The target is a PilZ domain-containing protein from an unclassified Novosphingobium.

Target sequence: MQPRQETRSPILWRVQVRAENGLRSFGHMIDLSAGGCCIEAEDKPPRIKSRILVRPDGLDGFAAQVQWVRGRQFGAAFDRPIYGPVLDHFVRKHAALAPYVSLGALG

Starting nanobody, numbered sequentially along its chain, as is the target: DVQLVESGGGLVQPGGSLRLSCAASESISKNAPMAWYRQGPGEQRELVAVILGVDRTKYADSVKGRFTISRDNAKNMVYLLMSNLRPEDTAVYYCNRGPSDPWGQGTQVTVSS

Predicted structure:
């Protein structure tokens, strides 16, 4: 059973974000956990509560729902948690040099 | 997809300096991160420096204070100014927006007395 509060690991990983209407945009993950991520959009972030597909290169992606939006940053909760060994692989492969500040649910 | 072409490498003595250049084949969003990685002999590729936007830079501890990443978005260029070079900086250097983009050929930096 995965813990309800998960440690967010600092990463830097450019990803595609696909909206339900098929529109494609790009951003980069700045943290990742089994249950979600924070992404800084290159352009306009998706709308709060919208459903998105977070697609790293070569993967089908992670279905997610946008939980918050602050400036160009947004947080998304994955529909299904990332399997632990896969998460560990991603975090190691895409480790950030230092944590980037997430603007998360400050209010 | 965007092609990124590295240049500016070479043979240099310890304590020397080099400026690496990364040319993009087309315009890249100013909000996309740009990074330099390096891979030494028998080593895994490692992240060396990253720039977000125009001035949000971060560096690996091993190069902090010696390397400076910068970008010129009007020219679609990213640079890595390397000073006080050491033998352990010997590697092939690559620029990339992240490992999801194709890697270029890289540019070899060799620091040897």
């Amino acid at each position: 059973m995965q813990p309800r509060q998960e440690t967010r690991s600092p990463i830097l990983w450019r990803v595609q974000v696909r909206a339900e209407n098929g529109l494609r945009s790009f951003g980069h993950m700045i943290d990742l956990s089994a249950g979600g991520c924070c992404i800084e959009a290159e352009d306009k972030p998706p709308r709060i509560k919208s459903r998105i597909l977070v697609r790293p290169d070569g993967l089908d992606g992670f279905a997610a729902q946008v939980q918050w939006v602050r400036g160009r940053q947004f947080g998304a909760a994955f529909d299904r948690p990332i399997y632990g060994p896969v998460l560990d692989h991603f975090v190691r492969k895409h480790a950030a040099l230092a944590p980037y500040v997430s603007l998360g649910a400050l209010g | 997809d965007v092609q990124l072409v590295e240049s500016g490498g070479g043979l240099v003595q310890p304590g020397g300096s080099l400026r690496l250049s990364c040319a993009a084949s087309e315009s890249i969003s100013k909000n996309a991160p740009m990074a330099w990685y390096r891979q030494g002999p028998g080593e895994q590729r490692e992240l060396v420096a990253v720039i977000l936007g125009v001035d949000r830079t971060k560096y690996a501890d091993s190069v902090k204070g010696r390397f400076t990443i910068s970008r010129d978005n009007a020219k679609n260029m990213v640079y890595l100014l390397m000073s006080n070079l050491r033998p352990e900086d010997t590697a092939v250097y690559y620029c990339n927006r992240g490992p999801s983009d194709p890697w270029g050929q890289g540019t070899q930096v060799t620091v040897s007395s």

All structures and binding changes here are computed predictions, not measurements.

## Step 1: Pro33

What does p.Pro33Val do to the binder's CDR1, where proline rests against the target's Leu12 and His28?

Predicted affinity is higher, and Val33 enters the working design. Valine touches the same residues, so the contacts leave the gain unexplained, though its branched, nonpolar side chain may fit them more snugly.

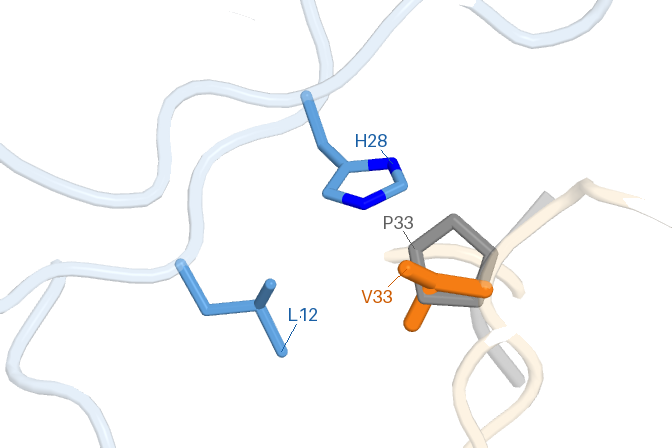
The p.Pro33Val swap beside the target's Leu12 and His28, with the old side chain gray, the new one orange and target residues blue. In every panel, a dashed line is a polar contact in that particular model; the description keeps to bonds found in a majority of the models.

## Step 2: Asn31

CDR1's Asn31 lies against the target's Glu42 and Arg72, hydrogen bonding to the Glu42 backbone and to Arg72. How does p.Asn31Arg fare?

It lowers predicted affinity. Arginine still touches both residues, but loses the hydrogen bonds and brings positive charge near Arg72. Either could explain the drop, and Asn31 stays.

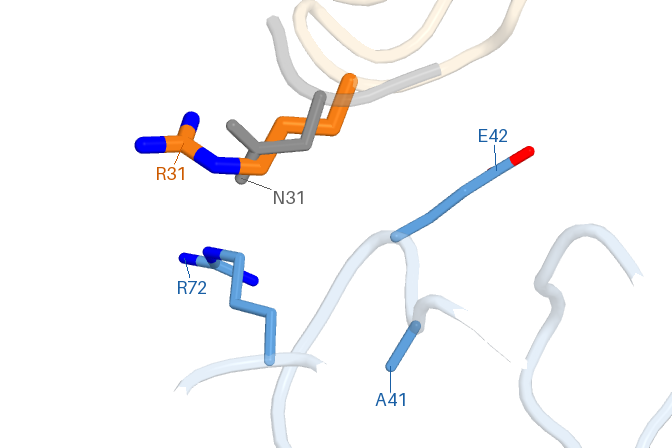
The p.Asn31Arg swap with the target's Ala41, Glu42 and Arg72.

## Step 3: Tyr59 and Arg97

What comes of p.Tyr59Phe/p.Arg97Lys, given that CDR2's Tyr59 grazes the target's Leu97 and CDR3's Arg97 leans on the similarly charged target Arg14?

Predicted affinity is lower, so neither swap is kept. Phe59 brushes the target's Leu97 and Tyr100, while Lys97 stays against Arg14 and hydrogen bonds through its backbone to the target's His28. The binder shifts: its Leu47 reaches target Ala96, but its Leu52 leaves Tyr100 and its Lys58 leaves Ala98. Those losses may outweigh the gains.

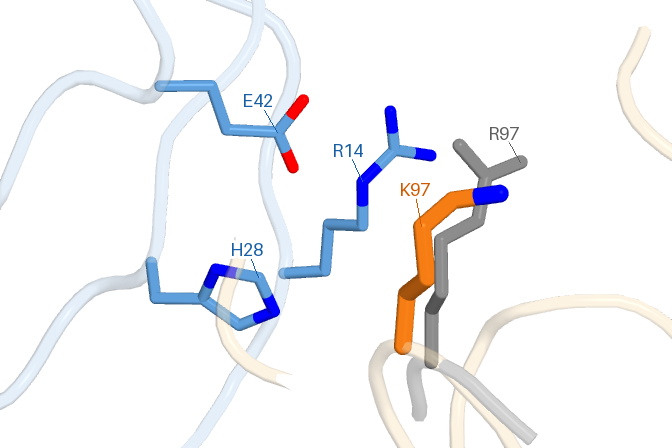
The p.Arg97Lys swap with the target's Arg14, His28 and Glu42.

## Step 4: Lys58 and Asp101

CDR2's Lys58 lies along the target's Leu97, Ala98 and Tyr100 and hydrogen bonds to its Pro99 backbone, while CDR3's Asp101 has no lasting contact. What follows from p.Lys58Gln/p.Asp101Ala?

Predicted affinity is higher, and both swaps are carried forward. Gln58 keeps the packing and now bonds to the backbone of target Leu97 and Ala98, while Ala101 remains out of contact. A neutral amide may suit that loop, but removing the aspartate's charge could matter too.

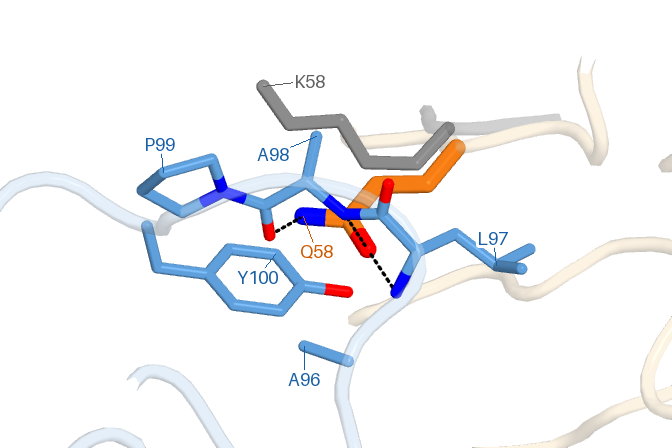
The p.Lys58Gln swap along the target's loop from Ala96 to Tyr100.

## Step 5: Asn31 and Tyr59

What happens with p.Asn31Ile/p.Tyr59Asn, which replaces the binder's hydrogen-bonding partner for target Glu42 and Arg72 along with its light touch on target Leu97?

Predicted affinity is much lower, and the pair is dropped. The model cannot place the binder reliably. Isoleucine's side chain cannot hydrogen bond, which is a plausible cause, but the change at 59 may also contribute.

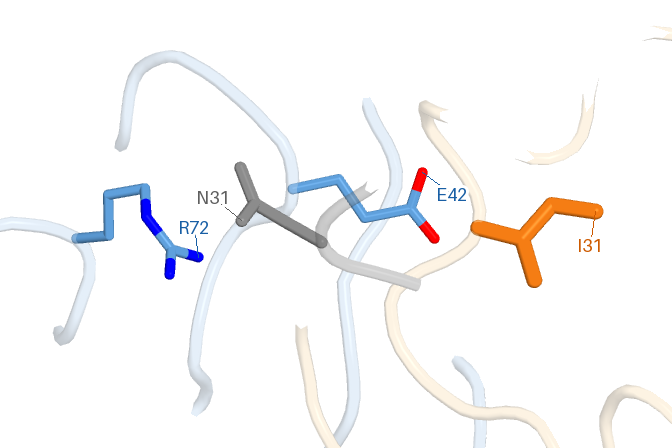
The p.Asn31Ile swap near the target's Glu42 and Arg72, with the variant overlaid on the earlier pose.

## Step 6: Leu52

In CDR2, Leu52 sits against the target's Tyr100. What does a ring do there, with p.Leu52Phe?

The result is lower predicted affinity, so leucine remains. Phe52 touches the target's Leu12 as well as Tyr100, and the binder's Arg56 gains packing and a hydrogen bond with Tyr100. However, the binder's Gln58 loses Tyr100 and its bond to the target's Leu97 backbone, which may cost more than the ring adds.

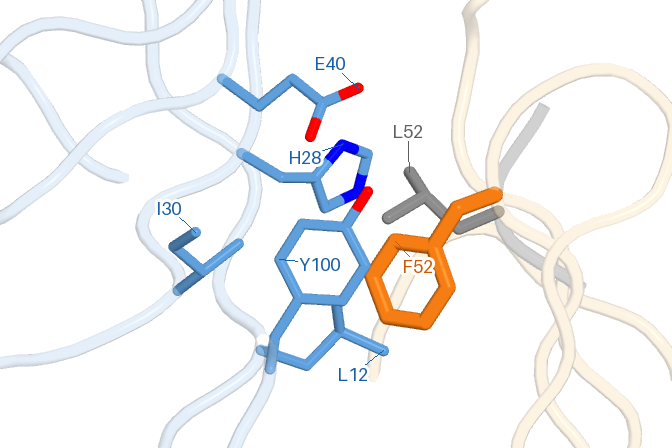
The p.Leu52Phe swap among the target's Leu12, His28, Ile30, Glu40 and Tyr100.

## Step 7: Ser29

How does p.Ser29Asp affect CDR1, where serine touches the target's Glu42?

Predicted affinity is lower, and Ser29 stays. Aspartate keeps the contact but sets one negative charge beside another, so repulsion is the likely reason.

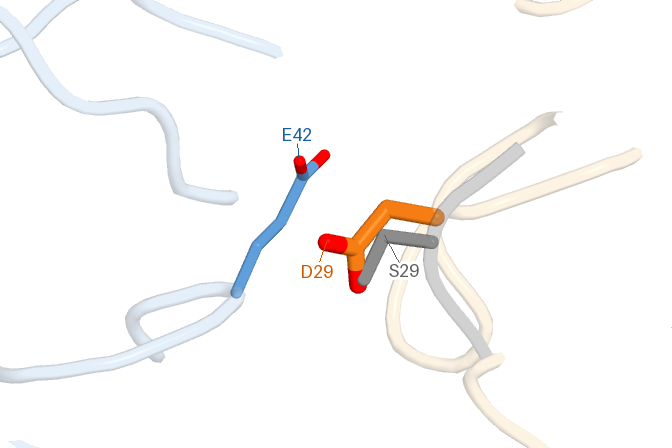
The p.Ser29Asp swap next to the target's Glu42.

## Step 8: Val33 and Leu52

The binder's Val33 meets target Leu12 and His28, and its Leu52 meets target Tyr100. Where does p.Val33Lys/p.Leu52Pro lead?

It leads to far lower predicted affinity, and the working design is unchanged. No dependable pose emerges. Lysine brings charge to a largely nonpolar contact and proline may distort CDR2, but their effects cannot be separated.

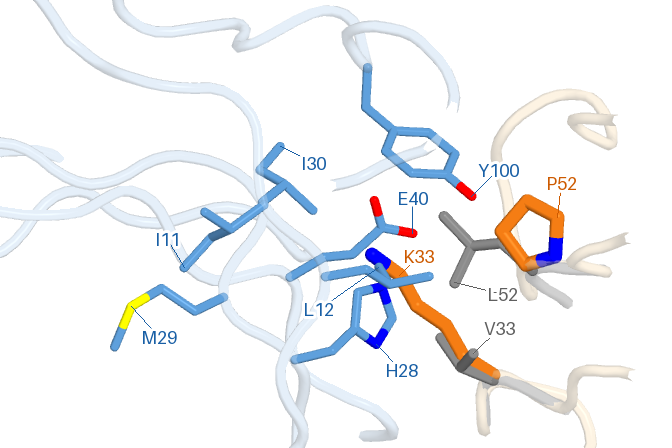
The p.Val33Lys/p.Leu52Pro swaps near the target's Leu12, His28 and Tyr100, with the variant overlaid on the earlier pose.

## Step 9: Ser29 and Arg97

What is the effect of p.Ser29Gly/p.Arg97Asn on a binder whose Ser29 touches target Glu42 and whose Arg97 lies against target Arg14?

Predicted affinity comes out lower, and neither swap is adopted. Gly29 makes no lasting contact, and Asn97 only skims the target's Arg14 and His28. The pairing of positive charges is gone, but the lost packing may count for more.

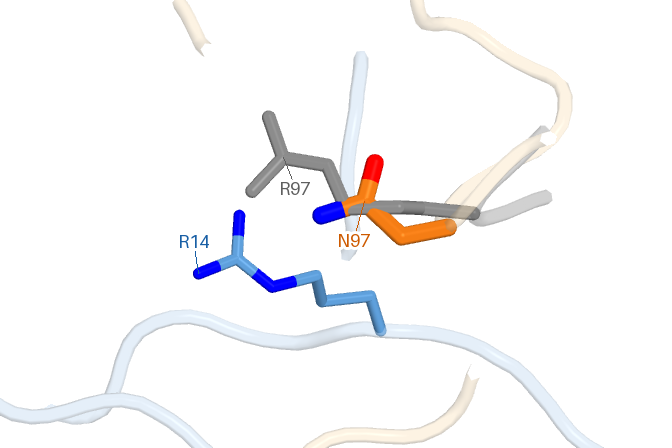
The p.Arg97Asn swap beside the target's Arg14.

## Step 10: Pro99

CDR3's Pro99 rests on His94 in a target helix. What does p.Pro99Tyr bring?

Predicted affinity is much higher, and Tyr99 joins the working design. Its ring covers the target's Lys93 as well as His94. Around it, the binder's Gly98 forms a backbone-to-backbone hydrogen bond with target Arg14, its Ser100 moves from target Asp57 to Arg14, and its Ala101 backbone bonds to Asp57.

The binder's Ser29 lets go of Glu42, and its Gln58 loses the bond to target Leu97. The broader side chain and resettled CDR3 probably more than repay those losses.

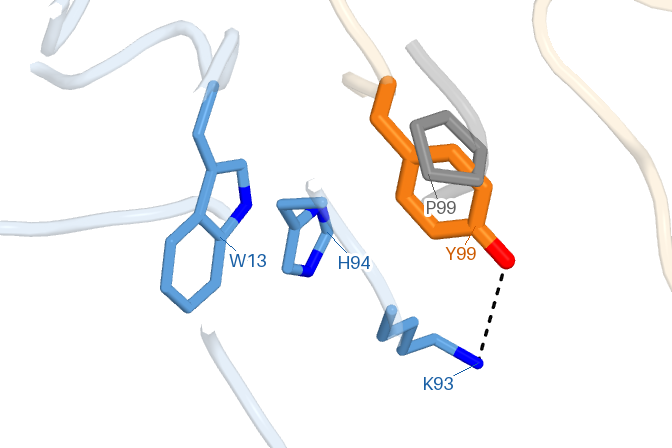
The p.Pro99Tyr swap with the target's Trp13, Lys93 and His94.

## Step 11: Ser100

With CDR3's Ser100 now against the target's Arg14, what does p.Ser100Asp change?

Predicted affinity is about the same, and serine is retained. Asp100 forms a salt bridge with Arg14, but also sits near the target's negative Asp57, and the binder's Ala101 loses its bond to that residue. Gain and cost appear to cancel.

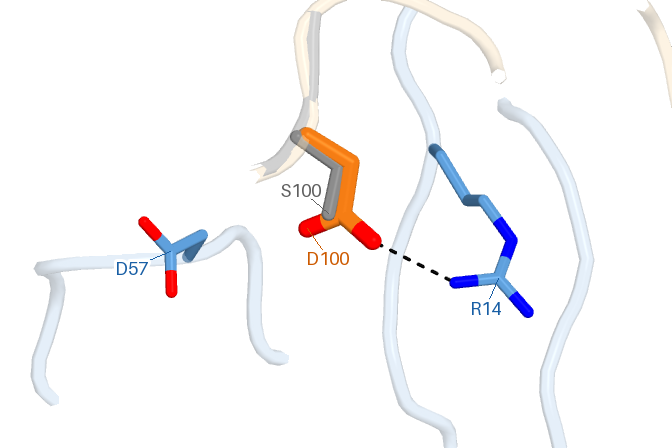
The p.Ser100Asp swap with the target's Arg14 and Asp57.

## Step 12: Leu52

In the working design, CDR2's Leu52 now contacts the target's His28. How does p.Leu52Tyr compare?

Predicted affinity hardly moves, so Leu52 stays. Tyrosine touches the target's His28 and Tyr100, and the binder's Gln58 gains a bond to the target's Pro99 backbone. As with phenylalanine earlier, a ring adds contacts without a predicted benefit, for reasons those contacts do not reveal here.

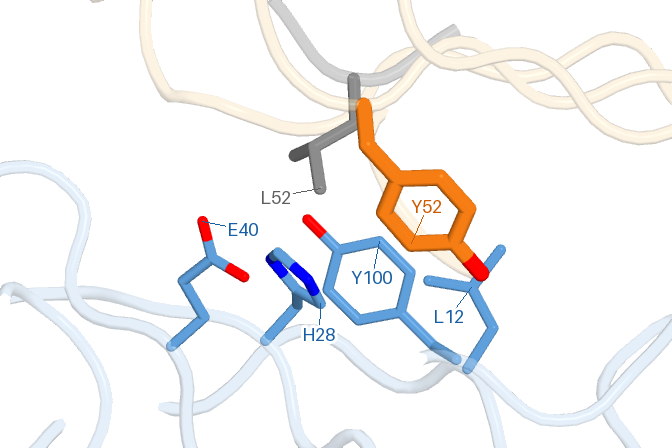
The p.Leu52Tyr swap among the target's Leu12, His28, Glu40 and Tyr100.

## Step 13: Tyr59 and Gly98

The binder's Tyr59 brushes target Leu97, and its Gly98 bonds backbone to backbone with target Arg14. What results from p.Tyr59Arg/p.Gly98Lys?

Predicted affinity is far lower, and both swaps are discarded. The binder's placement becomes uncertain. Lysine may crowd the close backbone approach at 98, although Arg59 could share the blame.

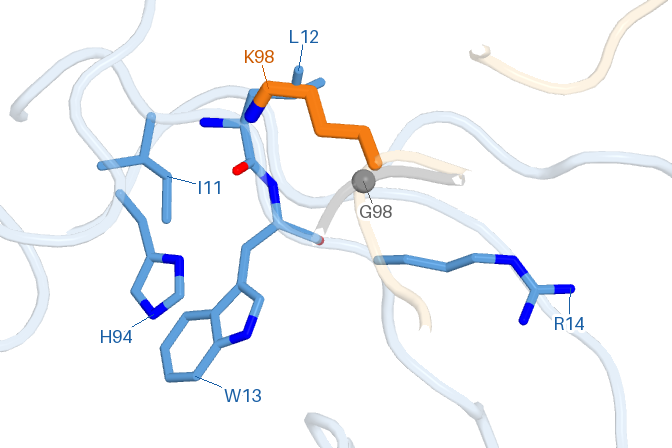
The p.Gly98Lys swap near the target's Leu12, Trp13, Arg14 and His94, with the variant overlaid on the earlier pose.

## Step 14: Gly98

What does p.Gly98Trp do on its own at CDR3's backbone link to target Arg14?

It leaves predicted affinity much lower, and glycine stays. Trp98 lies against the target's Leu12 and Trp13 and bonds to the Leu12 backbone, while the binder's Gln58 regains its bond to target Leu97. But the Arg14 link disappears, the binder's Tyr99 leaves Lys93 and His94, and its Leu52 leaves His28. Bulk here seems to push CDR3 out of position.

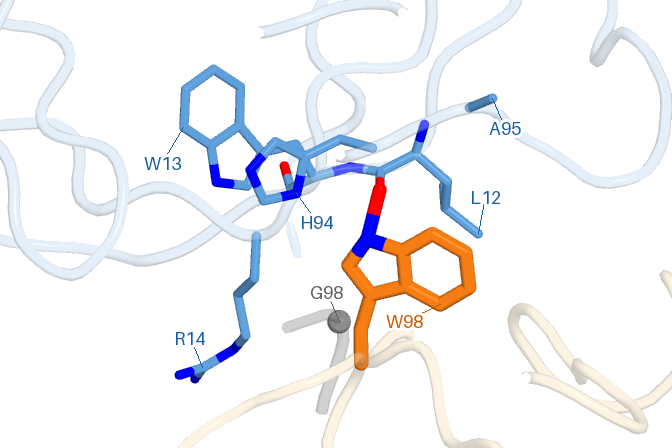
The p.Gly98Trp swap with the target's Leu12, Trp13, Arg14, His94 and Ala95.

## Step 15: Tyr99

CDR3's Tyr99 spans the target's Lys93 and His94. What happens when p.Tyr99Gly removes its side chain?

Predicted affinity is lower, so Tyr99 is kept. Glycine only grazes the target's Trp13 and His94, and the binder's Ser100 comes away from Arg14. This suggests that the ring itself contributes, beyond the removal of proline.

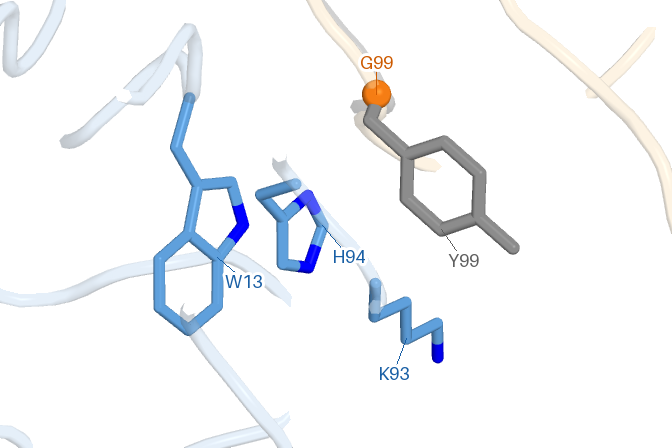
The p.Tyr99Gly swap with the target's Trp13, Lys93 and His94.

## Step 16: Arg97

CDR3's Arg97 still presses against the target's Arg14 despite their shared charge. How does p.Arg97His turn out?

Much lower predicted affinity follows, and arginine remains. Histidine makes only faint contact with Arg14, and the binder's Gly98 and Ser100 both lose their hold on it. Arginine's long, flat-ended side chain may steady this stretch, which would also fit the drops for the variants carrying lysine or asparagine.

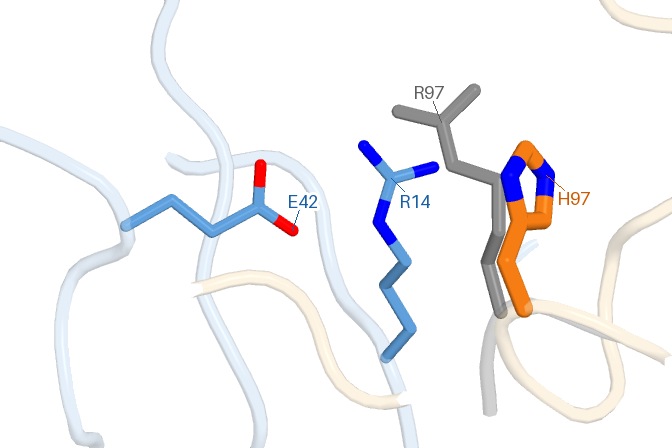
The p.Arg97His swap with the target's Arg14 and Glu42.

## Step 17: Ala101

What difference does p.Ala101Glu make in CDR3, where alanine's backbone hydrogen bonds to the target's Asp57?

Predicted affinity is essentially unchanged, and Ala101 stays. Glutamate preserves the backbone bond and adds packing against Asp57, which repulsion between the acids may offset.

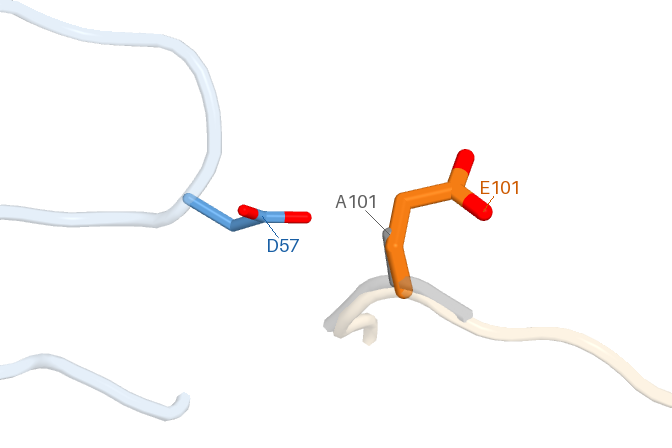
The p.Ala101Glu swap beside the target's Asp57.

## Step 18: Tyr99

How does p.Tyr99Arg fare where the binder's tyrosine covers target Lys93 and His94?

Predicted affinity is far lower, and the swap is left out. Arginine touches His94 and hydrogen bonds to the Lys93 backbone, but no longer packs against Lys93. Positive charge may sit poorly by that lysine, though the contacts do not fully explain why the drop exceeds glycine's.

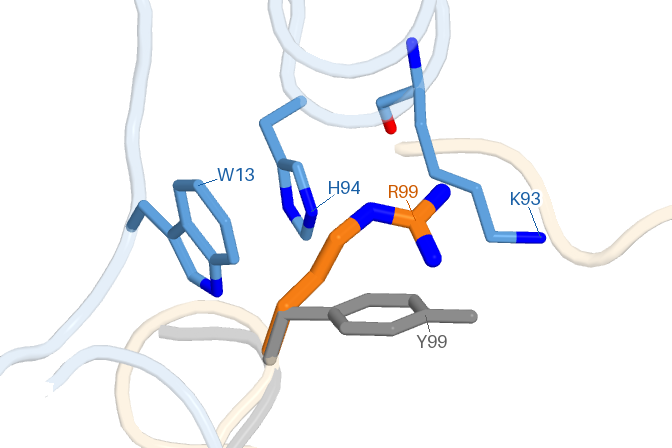
The p.Tyr99Arg swap with the target's Trp13, Lys93 and His94.

## The resulting design

The best design overall carries p.Pro33Val/p.Lys58Gln/p.Pro99Tyr/p.Asp101Ala. Its predicted affinity is much higher than the starting nanobody's, and its interface is modelled with confidence.

Final sequence: DVQLVESGGGLVQPGGSLRLSCAASESISKNAVMAWYRQGPGEQRELVAVILGVDRTQYADSVKGRFTISRDNAKNMVYLLMSNLRPEDTAVYYCNRGYSAPWGQGTQVTVSS

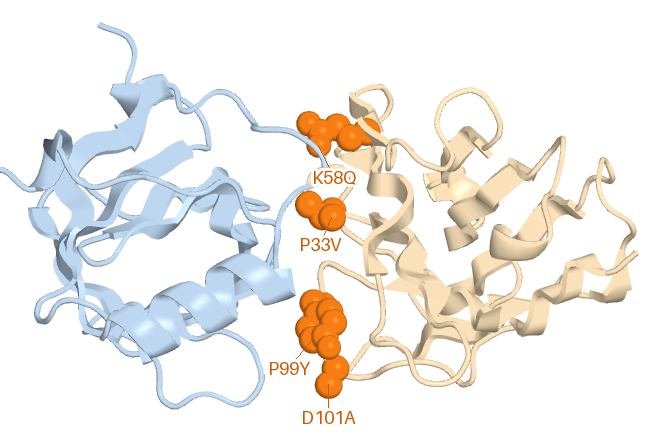
The final complex, with the target pale blue, the binder pale orange and side chains that differ from the start as orange spheres.

## What does this target want from a binder?

In CDR3, the predictions favor arginine at 97 against the target's Arg14, glycine at 98 to allow a backbone bond with it, and tyrosine at 99 across target Lys93 and His94. Binder positions 100 and 101 tolerate acids but gain nothing from them.

In CDR1, they favor asparagine at 31 to hydrogen bond with target Glu42 and Arg72, and valine at 33 against target Leu12 and His28. The binder's Leu47 and Val50 also cover Leu12, and its Arg56 forms a salt bridge with target Glu40, though none of these is varied. Leucine suffices at binder position 52. Glutamine at 58 appears to suit the target's Leu97 to Tyr100 loop, but is tested only together with Ala101.

The predictions argue against aspartate at binder position 29, arginine at 31 or 99, phenylalanine at 52, histidine at 97, bulk at 98 and glycine at 99. They favor preserving CDR3's fit along the target's Arg14 and His94 over adding contacts that disturb it.